# Editing a minibinder against THEM4

The target is the acyl-coenzyme A thioesterase THEM4 from a Pseudomonadota bacterium.

Target sequence: MLVNDDACFACGKRNPDGLRLEFSYTEDSRKAQTVFVPEKKHQGWQDIVHGGIILTLLDETMAKAAVRNGYTVLTGQIEARFKAPARVQEKLYCEAEVTEVKRSIVYARSSVSTESGLVIAEATAKMVIAKQSSALPELRS

Starting minibinder: VEKATVIIKVRRDKDGDVRVKIYFDGKYWGDFIFKKASFRNAVFEALKAVDRRIKQEKKEATVKVEFEYEKQ

Backbone model:
Amino acid sequence: MLVNDDACFACGKRNPDGLRLEFSYTEDSRKAQTVFVPEKKHQGWQDIVHGGIILTLLDETMAKAAVRNGYTVLTGQIEARFKAPARVQEKLYCEAEVTEVKRSIVYARSSVSTESGLVIAEATAKMVIAKQSSALPELRS
Amino acid sequence: VEKATVIIKVRRDKDGDVRVKIYFDGKYWGDFIFKKASFRNAVFEALKAVDRRIKQEKKEATVKVEFEYEKQ
């Protein structure tokens, strides 16, 4: 059984070092959305947000879109295109939606942009619909 | 600007270590073994190596990360 213990790095409320992302949804439930302001501790290069943080935003938002549409999922593959550097302290808007559900796979897309509309990164994912319990430590990272 | 495709394959082995294989433009580039690490930390470290090479070669990149989960 997949267990959410709230220690998830992206959205876990019990992870003091996590991002603690909160998600909202459009009225038609097609899009999941979050807003994140990166801090110094999230940098890779000086004052540039680490690509892993950007990837986490993209991935978790797509997972939330899947959950909103009734699917408990594990990311099987994520493909990200990094288009511009994100700056520490610059507000980031991430949104995602499910694009297709086929067999046991949820397909989704997401993007991260700044307040000015600059696209930082875009991603697509293939997410496996979970059908049985398993101990997957990746869900606690 | 030339574009590169980077594939990062991530799995946990039987000893609980995370193994990461990186392919650059379809060619095997290297392995990394992270002792008792999370997939997230392993991907973070892999992305550091990828960023260094992309910068060195002056390319833009699409990065694909694939996760292999063991079936119970």
């Amino acid at each position: 059984m997949l267990v959410n213990d709230d220690a998830c790095f992206a959205c876990g409320k019990r992870n003091p070092d996590g991002l603690r992302l909160e998600f909202s949804y459009t009225e038609d439930s097609r899009k999941a959305q979050t807003v994140f302001v990166p801090e110094k501790k999230h940098q890779g290069w000086q004052d540039i947000v680490h690509g892993g943080i950007i990837l986490t935003l993209l991935d978790e938002t797509m997972a939330k879109a899947a959950v909103r549409n009734g699917y408990t999922v594990l990311t099987g593959q994520i493909e990200a295109r990094f288009k511009a550097p994100a700056r520490v302290q610059e507000k980031l808007y991430c949104e995602a939606e499910v694009t297709e559900v086929k067999r046991s796979i949820v397909y989704a897309r997401s993007s991260v942009s700044t307040e000015s509309g600059l696209v930082i990164a875009e991603a697509t994912a293939k997410m496996v619909i979970a059908k049985q319990s398993s101990a997957l430590p990746e869900l606690r990272s | 600007v030339e574009k590169a495709t980077v594939i990062i394959k991530v799995r946990r082995d039987k000893d609980g270590d995370v193994r990461v294989k990186i392919y650059f433009d379809g060619k095997y580039w290297g392995d990394f073994i992270f002792k008792k690490a999370s997939f997230r930390n392993a991907v973070f470290e892999a992305l550091k190596a990828v960023d260094r090479r992309i910068k060195q070669e002056k390319k833009e990149a699409t990065v694909k990360v694939e996760f292999e989960y063991e079936k119970q």

All structures and binding outcomes here are computer predictions, not laboratory measurements.

## The binder's helix and fourth strand

Q: Any predicted binding penalty from editing the starting binder with Arg40Leu + Lys64Tyr + Phe67Tyr?

A: Yes, a penalty. Originally, Arg40 in the binder's helix rests on target Phe9. In its fourth strand, Lys64 lies against target Gln77 and Glu79, while Phe67 contacts target Thr75 and pairs backbones with Gly76. The variant has no reliable placement, so the cause is unclear.

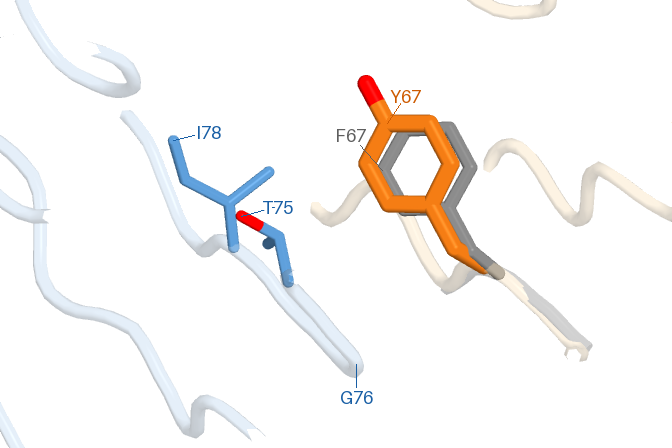
Phe67Tyr near target Thr75, Gly76 and Ile78, with the old side chain gray, the new one orange and target residues blue. Dashes in these pictures mark polar contacts in a single prediction; the text follows the consensus of the predictions, so the two can differ.

Q: How does Arg12Leu + Arg40Val shift predicted affinity: up, down or neither?

A: Down. Arg12, in the binder's first strand, only grazes target Glu138, and Arg40 leans on target Phe9. Short, greasy replacements lack arginine's reach and charge, which may matter, but the new contacts cannot be trusted.

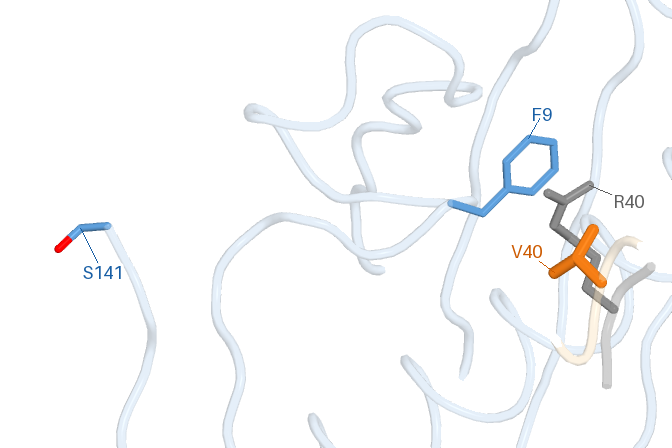
Arg40Val with target Phe9 and Ser141.

Q: Does Phe44Tyr + Leu47Asn + Gln72His make a better, worse or equivalent predicted binder?

A: A much worse one, with no convincing bound position. In the helix, Phe44 covers target His50, Gly52 and Ile53, and Leu47 brushes target Gly51, Gly52 and Leu55. Terminal Gln72 has no lasting contact. Polar groups at 44 and 47 may be costly to bury against this largely nonpolar patch.

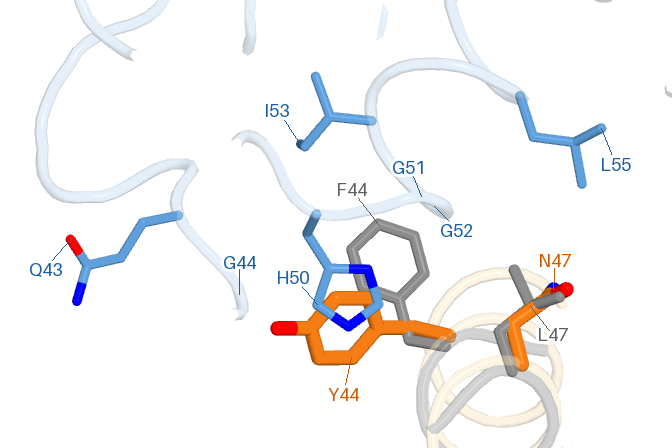
Phe44Tyr + Leu47Asn, overlaid on the earlier design's pose, near target His50, Gly51, Gly52, Ile53 and Leu55.

Q: Is a binding penalty expected from Arg40Glu + Phe44Leu + Leu47Met?

A: None; it's a large predicted bonus. Met47 settles against target Gly51, Gly52 and Leu55, which leucine only brushed. Leu44 keeps target Gly52 and trades His50 and Ile53 for Phe9, while Glu40 leaves Phe9 without finding a steady partner. Glycines let side chains approach the backbone closely, and flexible methionine plausibly suits that surface, though no edit is tested alone. All three carry forward into the best design so far, the baseline for each new trial.

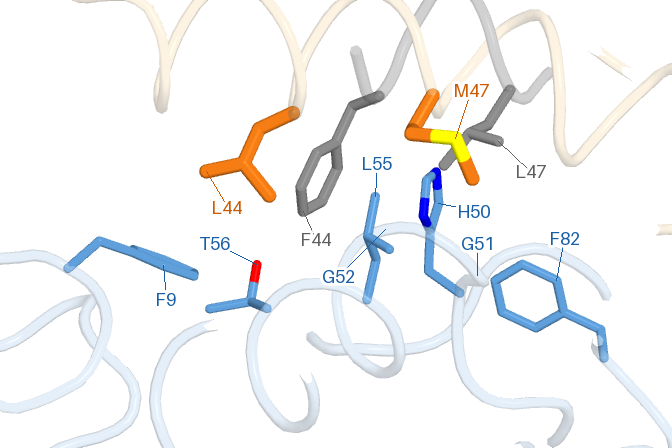
Phe44Leu + Leu47Met among target Phe9, His50, Gly51, Gly52 and Leu55.

## The strand pairing and its surroundings

Q: Categorise Lys48Ile + Phe67Trp: predicted to enhance, reduce or preserve affinity?

A: To reduce it. Ile48 rests on target His50 as lysine did. Trp67 keeps its backbone bond and spreads beyond target Thr75 and Gly76 to Gln77 and Ile78. However, binder Lys64 loses target Glu79 and binder Val65 loses target Ile78, suggesting that the bigger ring displaces its neighbours.

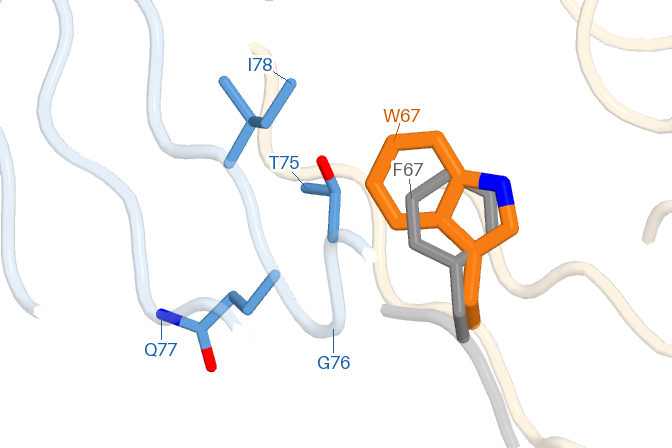
Phe67Trp beside target Thr75, Gly76, Gln77 and Ile78.

Q: Evaluate Asp51Ser + Ala61Trp: better, worse or equivalent in predicted binding?

A: About equivalent, so neither edit is kept. In the helix, Asp51 hydrogen-bonds to the backbone of target Gly51; serine merely grazes the area, and binder Lys55 slips off target Trp45. In the strand, Trp61 retains alanine's backbone bond to target Phe82 and adds packing against it. Gain and loss may cancel.

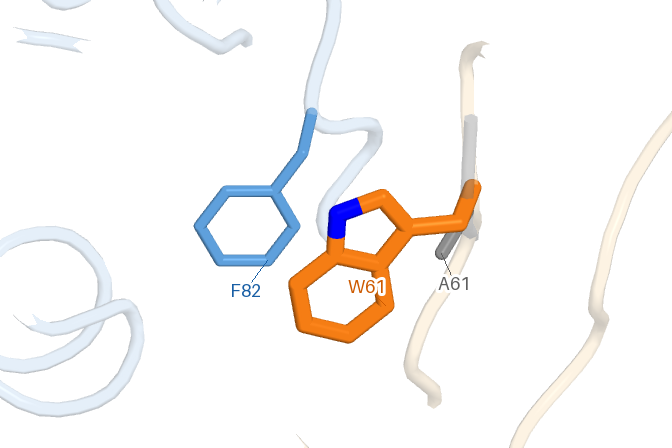
Ala61Trp next to target Phe82.

Q: Any modelled binding penalty from Glu60Tyr + Ala61Leu?

A: Yes, a large one. At the start of the fourth strand, Tyr60 loses glutamate's faint touch on target Phe82, while Leu61 keeps the backbone bond to it. These small differences do not explain the drop, and tryptophan's tolerance at 61 argues against bulk alone.

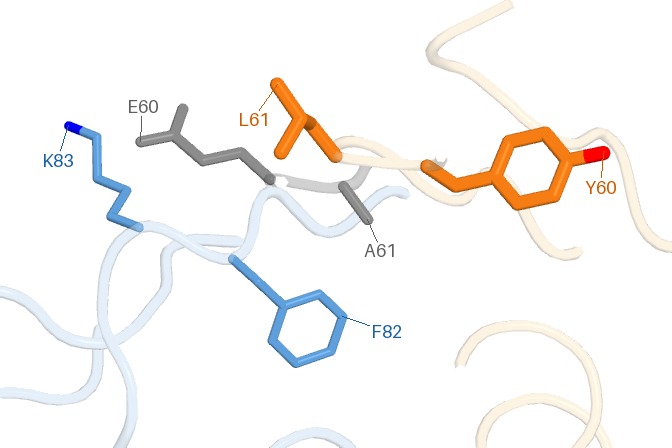
Glu60Tyr + Ala61Leu near target Phe82 and Lys83.

Q: Is Val63Ala + Glu66Lys predicted to be affinity-enhancing, affinity-reducing or neutral?

A: Strongly affinity-reducing, leaving the binder's placement uncertain. Val63 pairs backbones with target Ala80 and nestles against Phe82, while Glu66 lies on target Gln77. Alanine offers less nonpolar surface and favors strands less than valine, and lysine reverses a charge. Either could be responsible.

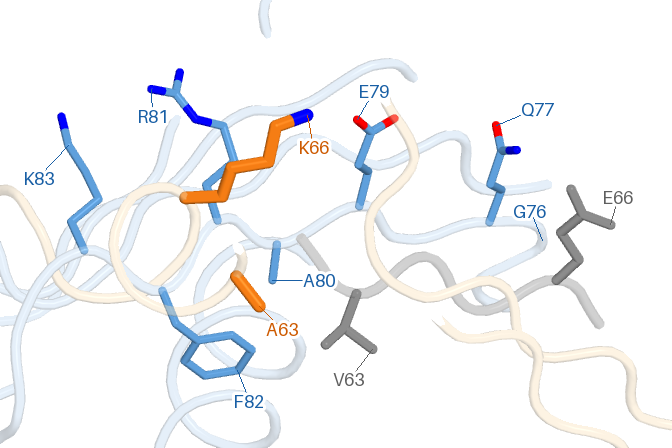
Val63Ala + Glu66Lys, overlaid on the earlier design's pose, along target Gln77, Ala80 and Phe82.

Q: Better, worse or equivalent: what binding is predicted for Glu40Tyr + Glu60Asp + Tyr69Ile?

A: Much worse, despite new bonds. Tyr40 hydrogen-bonds to target Asp59 and Glu60, and binder Asp60 forms a salt bridge with target Arg81. In the loop after the strand, Ile69 keeps target Leu74 and reaches Val128, but gives up tyrosine's packing on target Thr75 and hydrogen bond to its backbone. That loss may outweigh the additions.

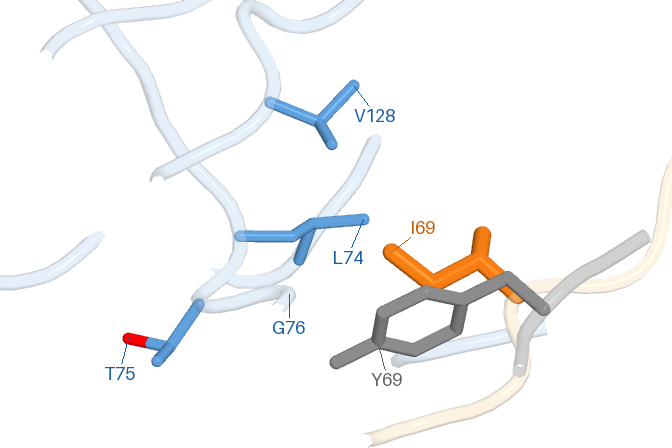
Tyr69Ile among target Leu74, Thr75, Gly76 and Val128.

Q: Does Phe39Tyr + Glu66Asp carry a predicted binding penalty?

A: No, it brings a bonus, and both edits join the best design so far. Asp66 stays against target Gln77 and adds a hydrogen bond, perhaps because the shorter side chain positions its carboxylate better. Neither ring at helix position 39 makes steady target contact here, though that does not rule out a contribution.

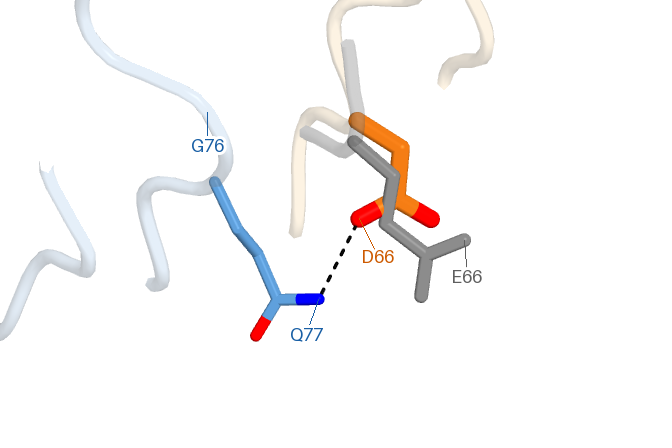
Glu66Asp beside target Gly76 and Gln77.

Q: Categorise the expected effect of Gln56Met + Lys64Phe on affinity.

A: Affinity-reducing. Helix position 56 skims target Trp45 either way. Phe64 keeps target Glu79 but loses Gln77, and lacks lysine's charge to complement the glutamate. Binder Phe67 gains target Ile78 as binder Val65 loses it, and binder Asp66 drops its hydrogen bond to target Gln77. A ring at 64 seems to unsettle this stretch.

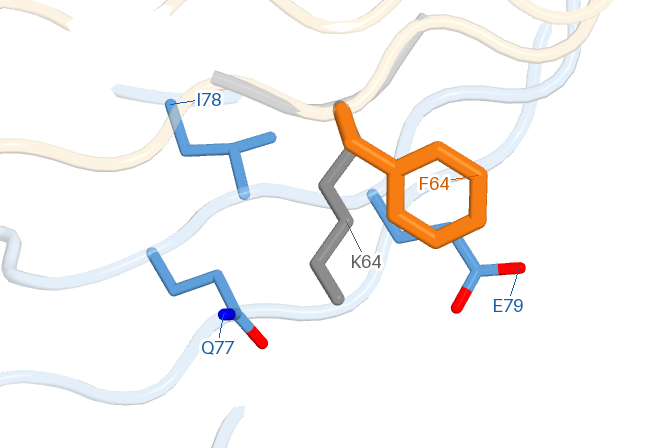
Lys64Phe with target Gln77, Ile78 and Glu79.

## The helix face and the strand's side chains

Q: Is the binder with Lys36Leu + Glu40Val + Leu44Lys predicted to be better, worse or equivalent?

A: Far worse, with no dependable docking. Lys36, in a loop, has no regular partner, and Glu40 lightly touches target Cys8 and Phe9. Leu44 sits against target Phe9, Gly52 and Ile53, so burying a charge there is a likely problem. Valine at 40 also favors a helix less than glutamate.

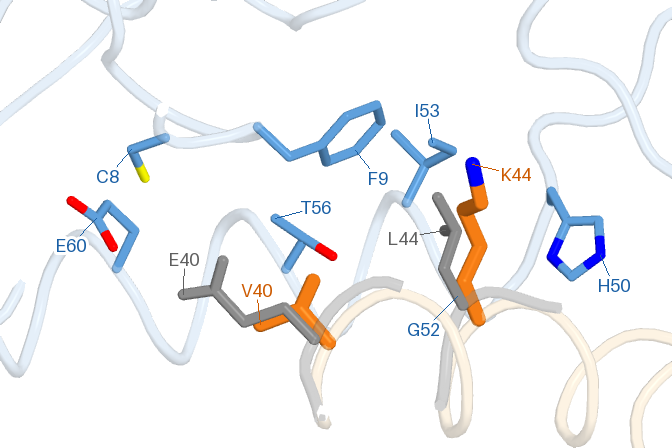
Glu40Val + Leu44Lys near target Cys8, Phe9, Gly52 and Ile53.

Q: Any computed binding penalty from Lys36Tyr + Met47Phe + Val63Met?

A: Yes, a heavy one, and the new arrangement is unreliable. Lys36 has no contact to lose, but Met47 fits against target Gly51 and Gly52, and Val63 against target Phe82. A rigid ring at 47 or a longer chain at 63 may crowd these close fits.

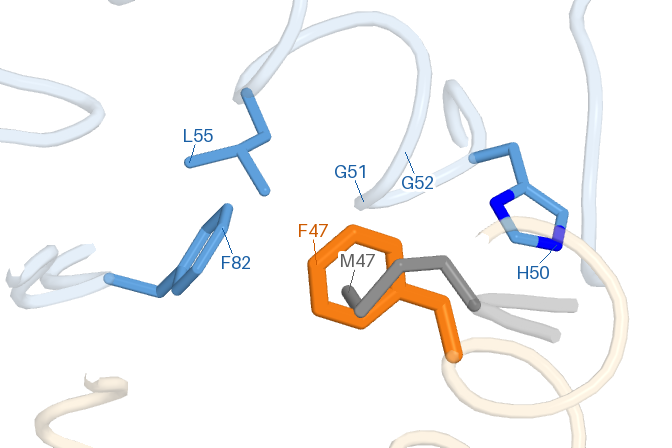
Met47Phe near target Gly51, Gly52, Leu55 and Phe82.

Q: Categorise Phe67Tyr + Glu70Pro: enhancing, reducing or neutral for predicted affinity?

A: Enhancing, and both edits carry forward. Tyr67 keeps phenylalanine's contacts with target Thr75 and Gly76, including the backbone bond. Loop position 70 has no steady contact before or after, though proline may stiffen it. Elsewhere, binder Arg52 gains a backbone hydrogen bond to target Trp45. Phe67Tyr also appears in the first trial with the opposite outcome, so its companions or the surrounding design evidently matter.

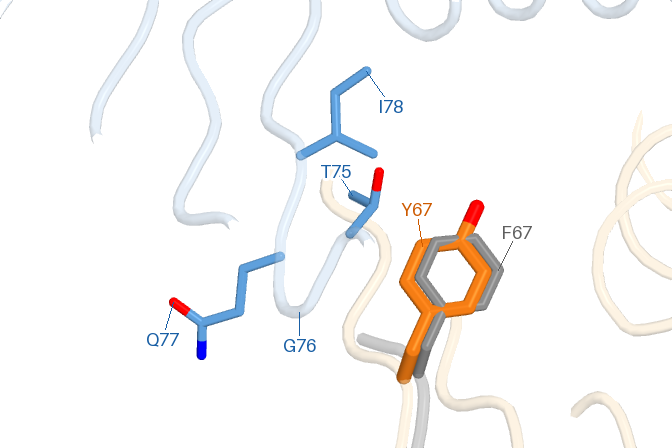
Phe67Tyr along target Thr75, Gly76, Gln77 and Ile78.

Q: Evaluate Arg52Leu + Val63Ile + Val65Tyr: a better, worse or equivalent predicted binder?

A: Much worse, without a trustworthy bound structure. Arg52 lies on target Trp45. Val63 and Val65 pair backbones with target Ala80 and Ile78 and press against Phe82 and Ile78, respectively. Larger side chains could pry the strands apart, though losing the arginine may also count.

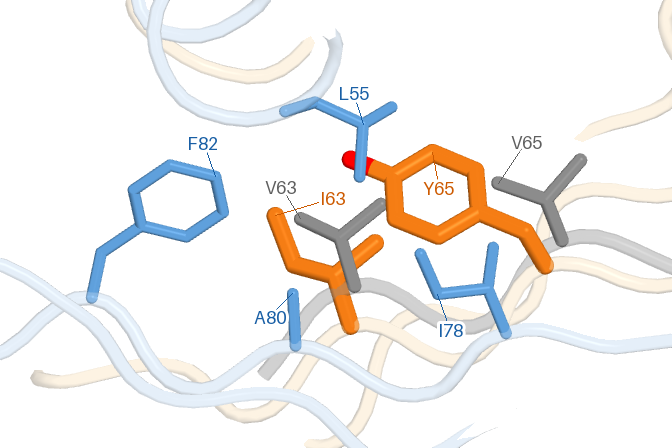
Val63Ile + Val65Tyr facing target Leu55, Ile78, Ala80 and Phe82.

## The edges of the interface

Q: Is there a predicted binding penalty from Glu40Gln + Tyr69Phe?

A: Yes. In the best design so far, Glu40 forms a salt bridge with target Arg140; uncharged glutamine only skims target residues around Phe9 and Thr56. Phe69 retains target Leu74 but loses Glu138 and Thr75, including the hydrogen bond. Both the charge and the hydroxyl look useful, though their effects are not separated.

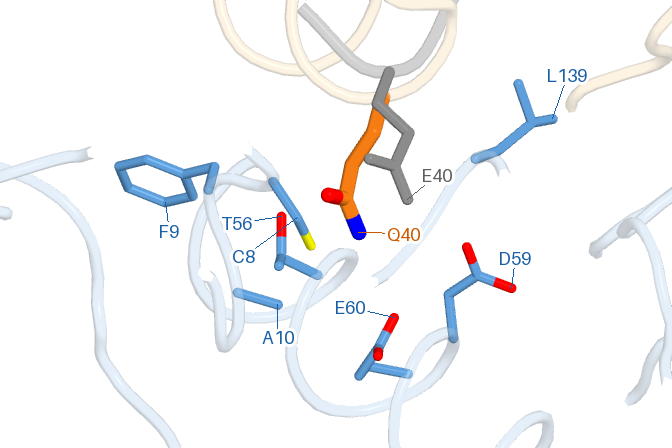
Glu40Gln near target Cys8, Phe9, Ala10, Thr56 and Glu60.

Q: Where does Asn41Gln + Lys55Glu fall in predicted affinity: enhancing, reducing or neutral?

A: Roughly neutral, and it is not kept. Gln41 drops asparagine's faint contact with target Phe9. Glu55 stays on target Trp45 but leaves Ile48. Binder Asp51 loses packing on target His50 and Gly51, and binder Arg52 its bond to target Trp45, while binder Pro70 gains target Leu136. This end of the helix appears to tolerate some rearrangement.

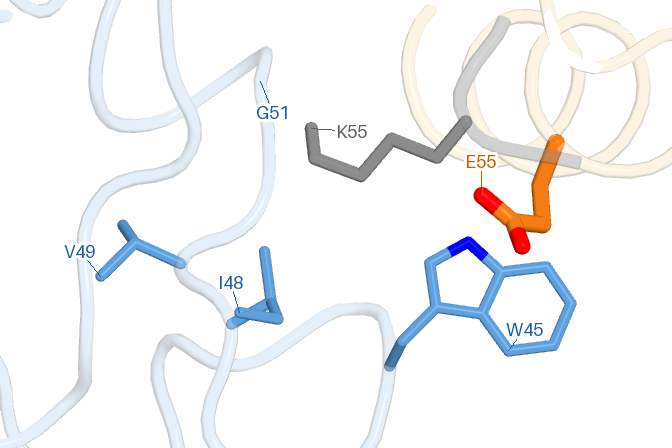
Lys55Glu near target Trp45, Ile48, Val49 and Gly51.

Q: Is Arg52Gly + Tyr67Gln expected to bind better, worse or equivalently?

A: Far worse. Gly52 hardly reaches target Trp45, which arginine covered, and may loosen the helix. Gln67 keeps the backbone bond to target Gly76 and adds a bond to the Thr75 backbone, but loses the ring's packing. Binder Lys55 gains a hydrogen bond to the backbone of target Val49, and binder Asp66 contacts target Gln77, yet these apparently cannot replace the lost surface.

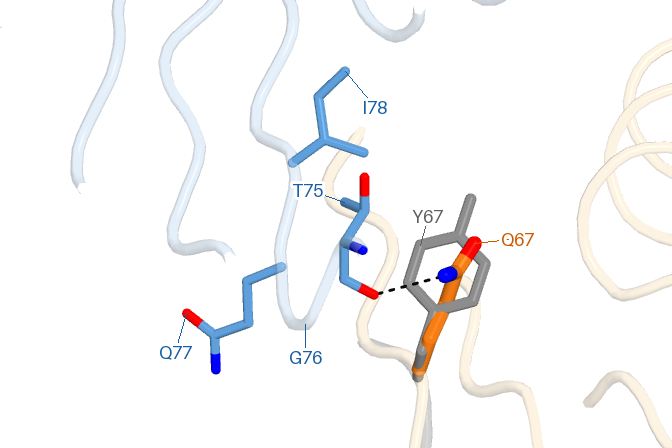
Tyr67Gln beside target Thr75, Gly76, Gln77 and Ile78.

Q: Any predicted binding penalty from Ser38Leu + Asp51Pro?

A: Yes, a large one. Loop residue Leu38 loses serine's slight touch on target Glu138. Pro51 gives up aspartate's contacts with target His50 and Gly51, binder Arg52 loses its bond to target Trp45, and binder Lys55 leaves target Ile48. Since serine at 51 is tolerated, proline distorting the helix is likelier to matter than the missing aspartate.

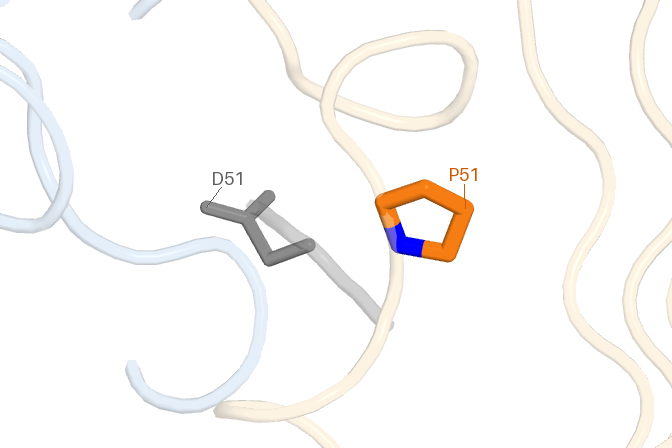
Asp51Pro, with the old binder overlaid on the new pose and no target residue close enough to draw.

## The whole interface

The best design overall carries Phe39Tyr + Arg40Glu + Phe44Leu + Leu47Met + Glu66Asp + Phe67Tyr + Glu70Pro. Its interface is confidently modelled, and it is predicted to bind far better than the start.

Final sequence: VEKATVIIKVRRDKDGDVRVKIYFDGKYWGDFIFKKASYENAVLEAMKAVDRRIKQEKKEATVKVDYEYPKQ

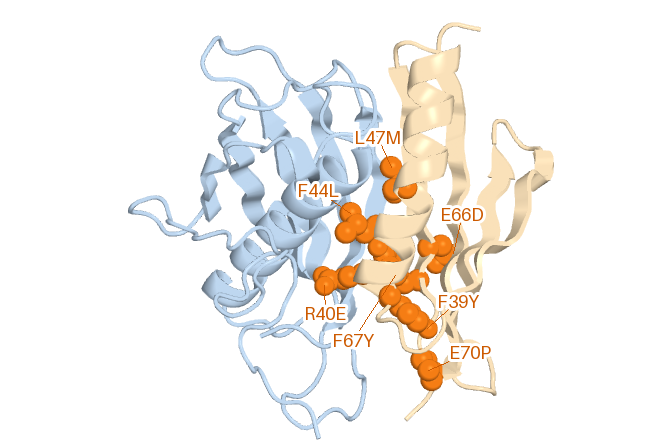
The final complex, with the target pale blue, the binder pale orange and side chains that differ from the start as orange spheres.

The predictions favor a binder strand paired with target Gly76 to Phe82 through backbone bonds at binder positions 61, 63, 65 and 67. They favor compact valines at 63 and 65, lysine at 64 beside target Glu79, a tyrosine-sized ring at 67, and Tyr69 bonded to the backbone of target Thr75. Asp66 accompanies a gain, although its contact with target Gln77 does not persist.

On the helix, they favor nonpolar, nonaromatic Leu44 and Met47 against target Phe9, Gly51, Gly52 and Leu55, with long side chains at 52 and 55 on target Trp45. At the rim, binder Glu40 pairs with target Arg140 and binder Arg12 with target Glu138.

With the caution that every trial combines edits, the predictions argue against polar groups at binder positions 44 and 47, proline or glycine at 51 and 52 respectively, rings at 64, resizing the strand's valines, and losing the hydroxyl at 69.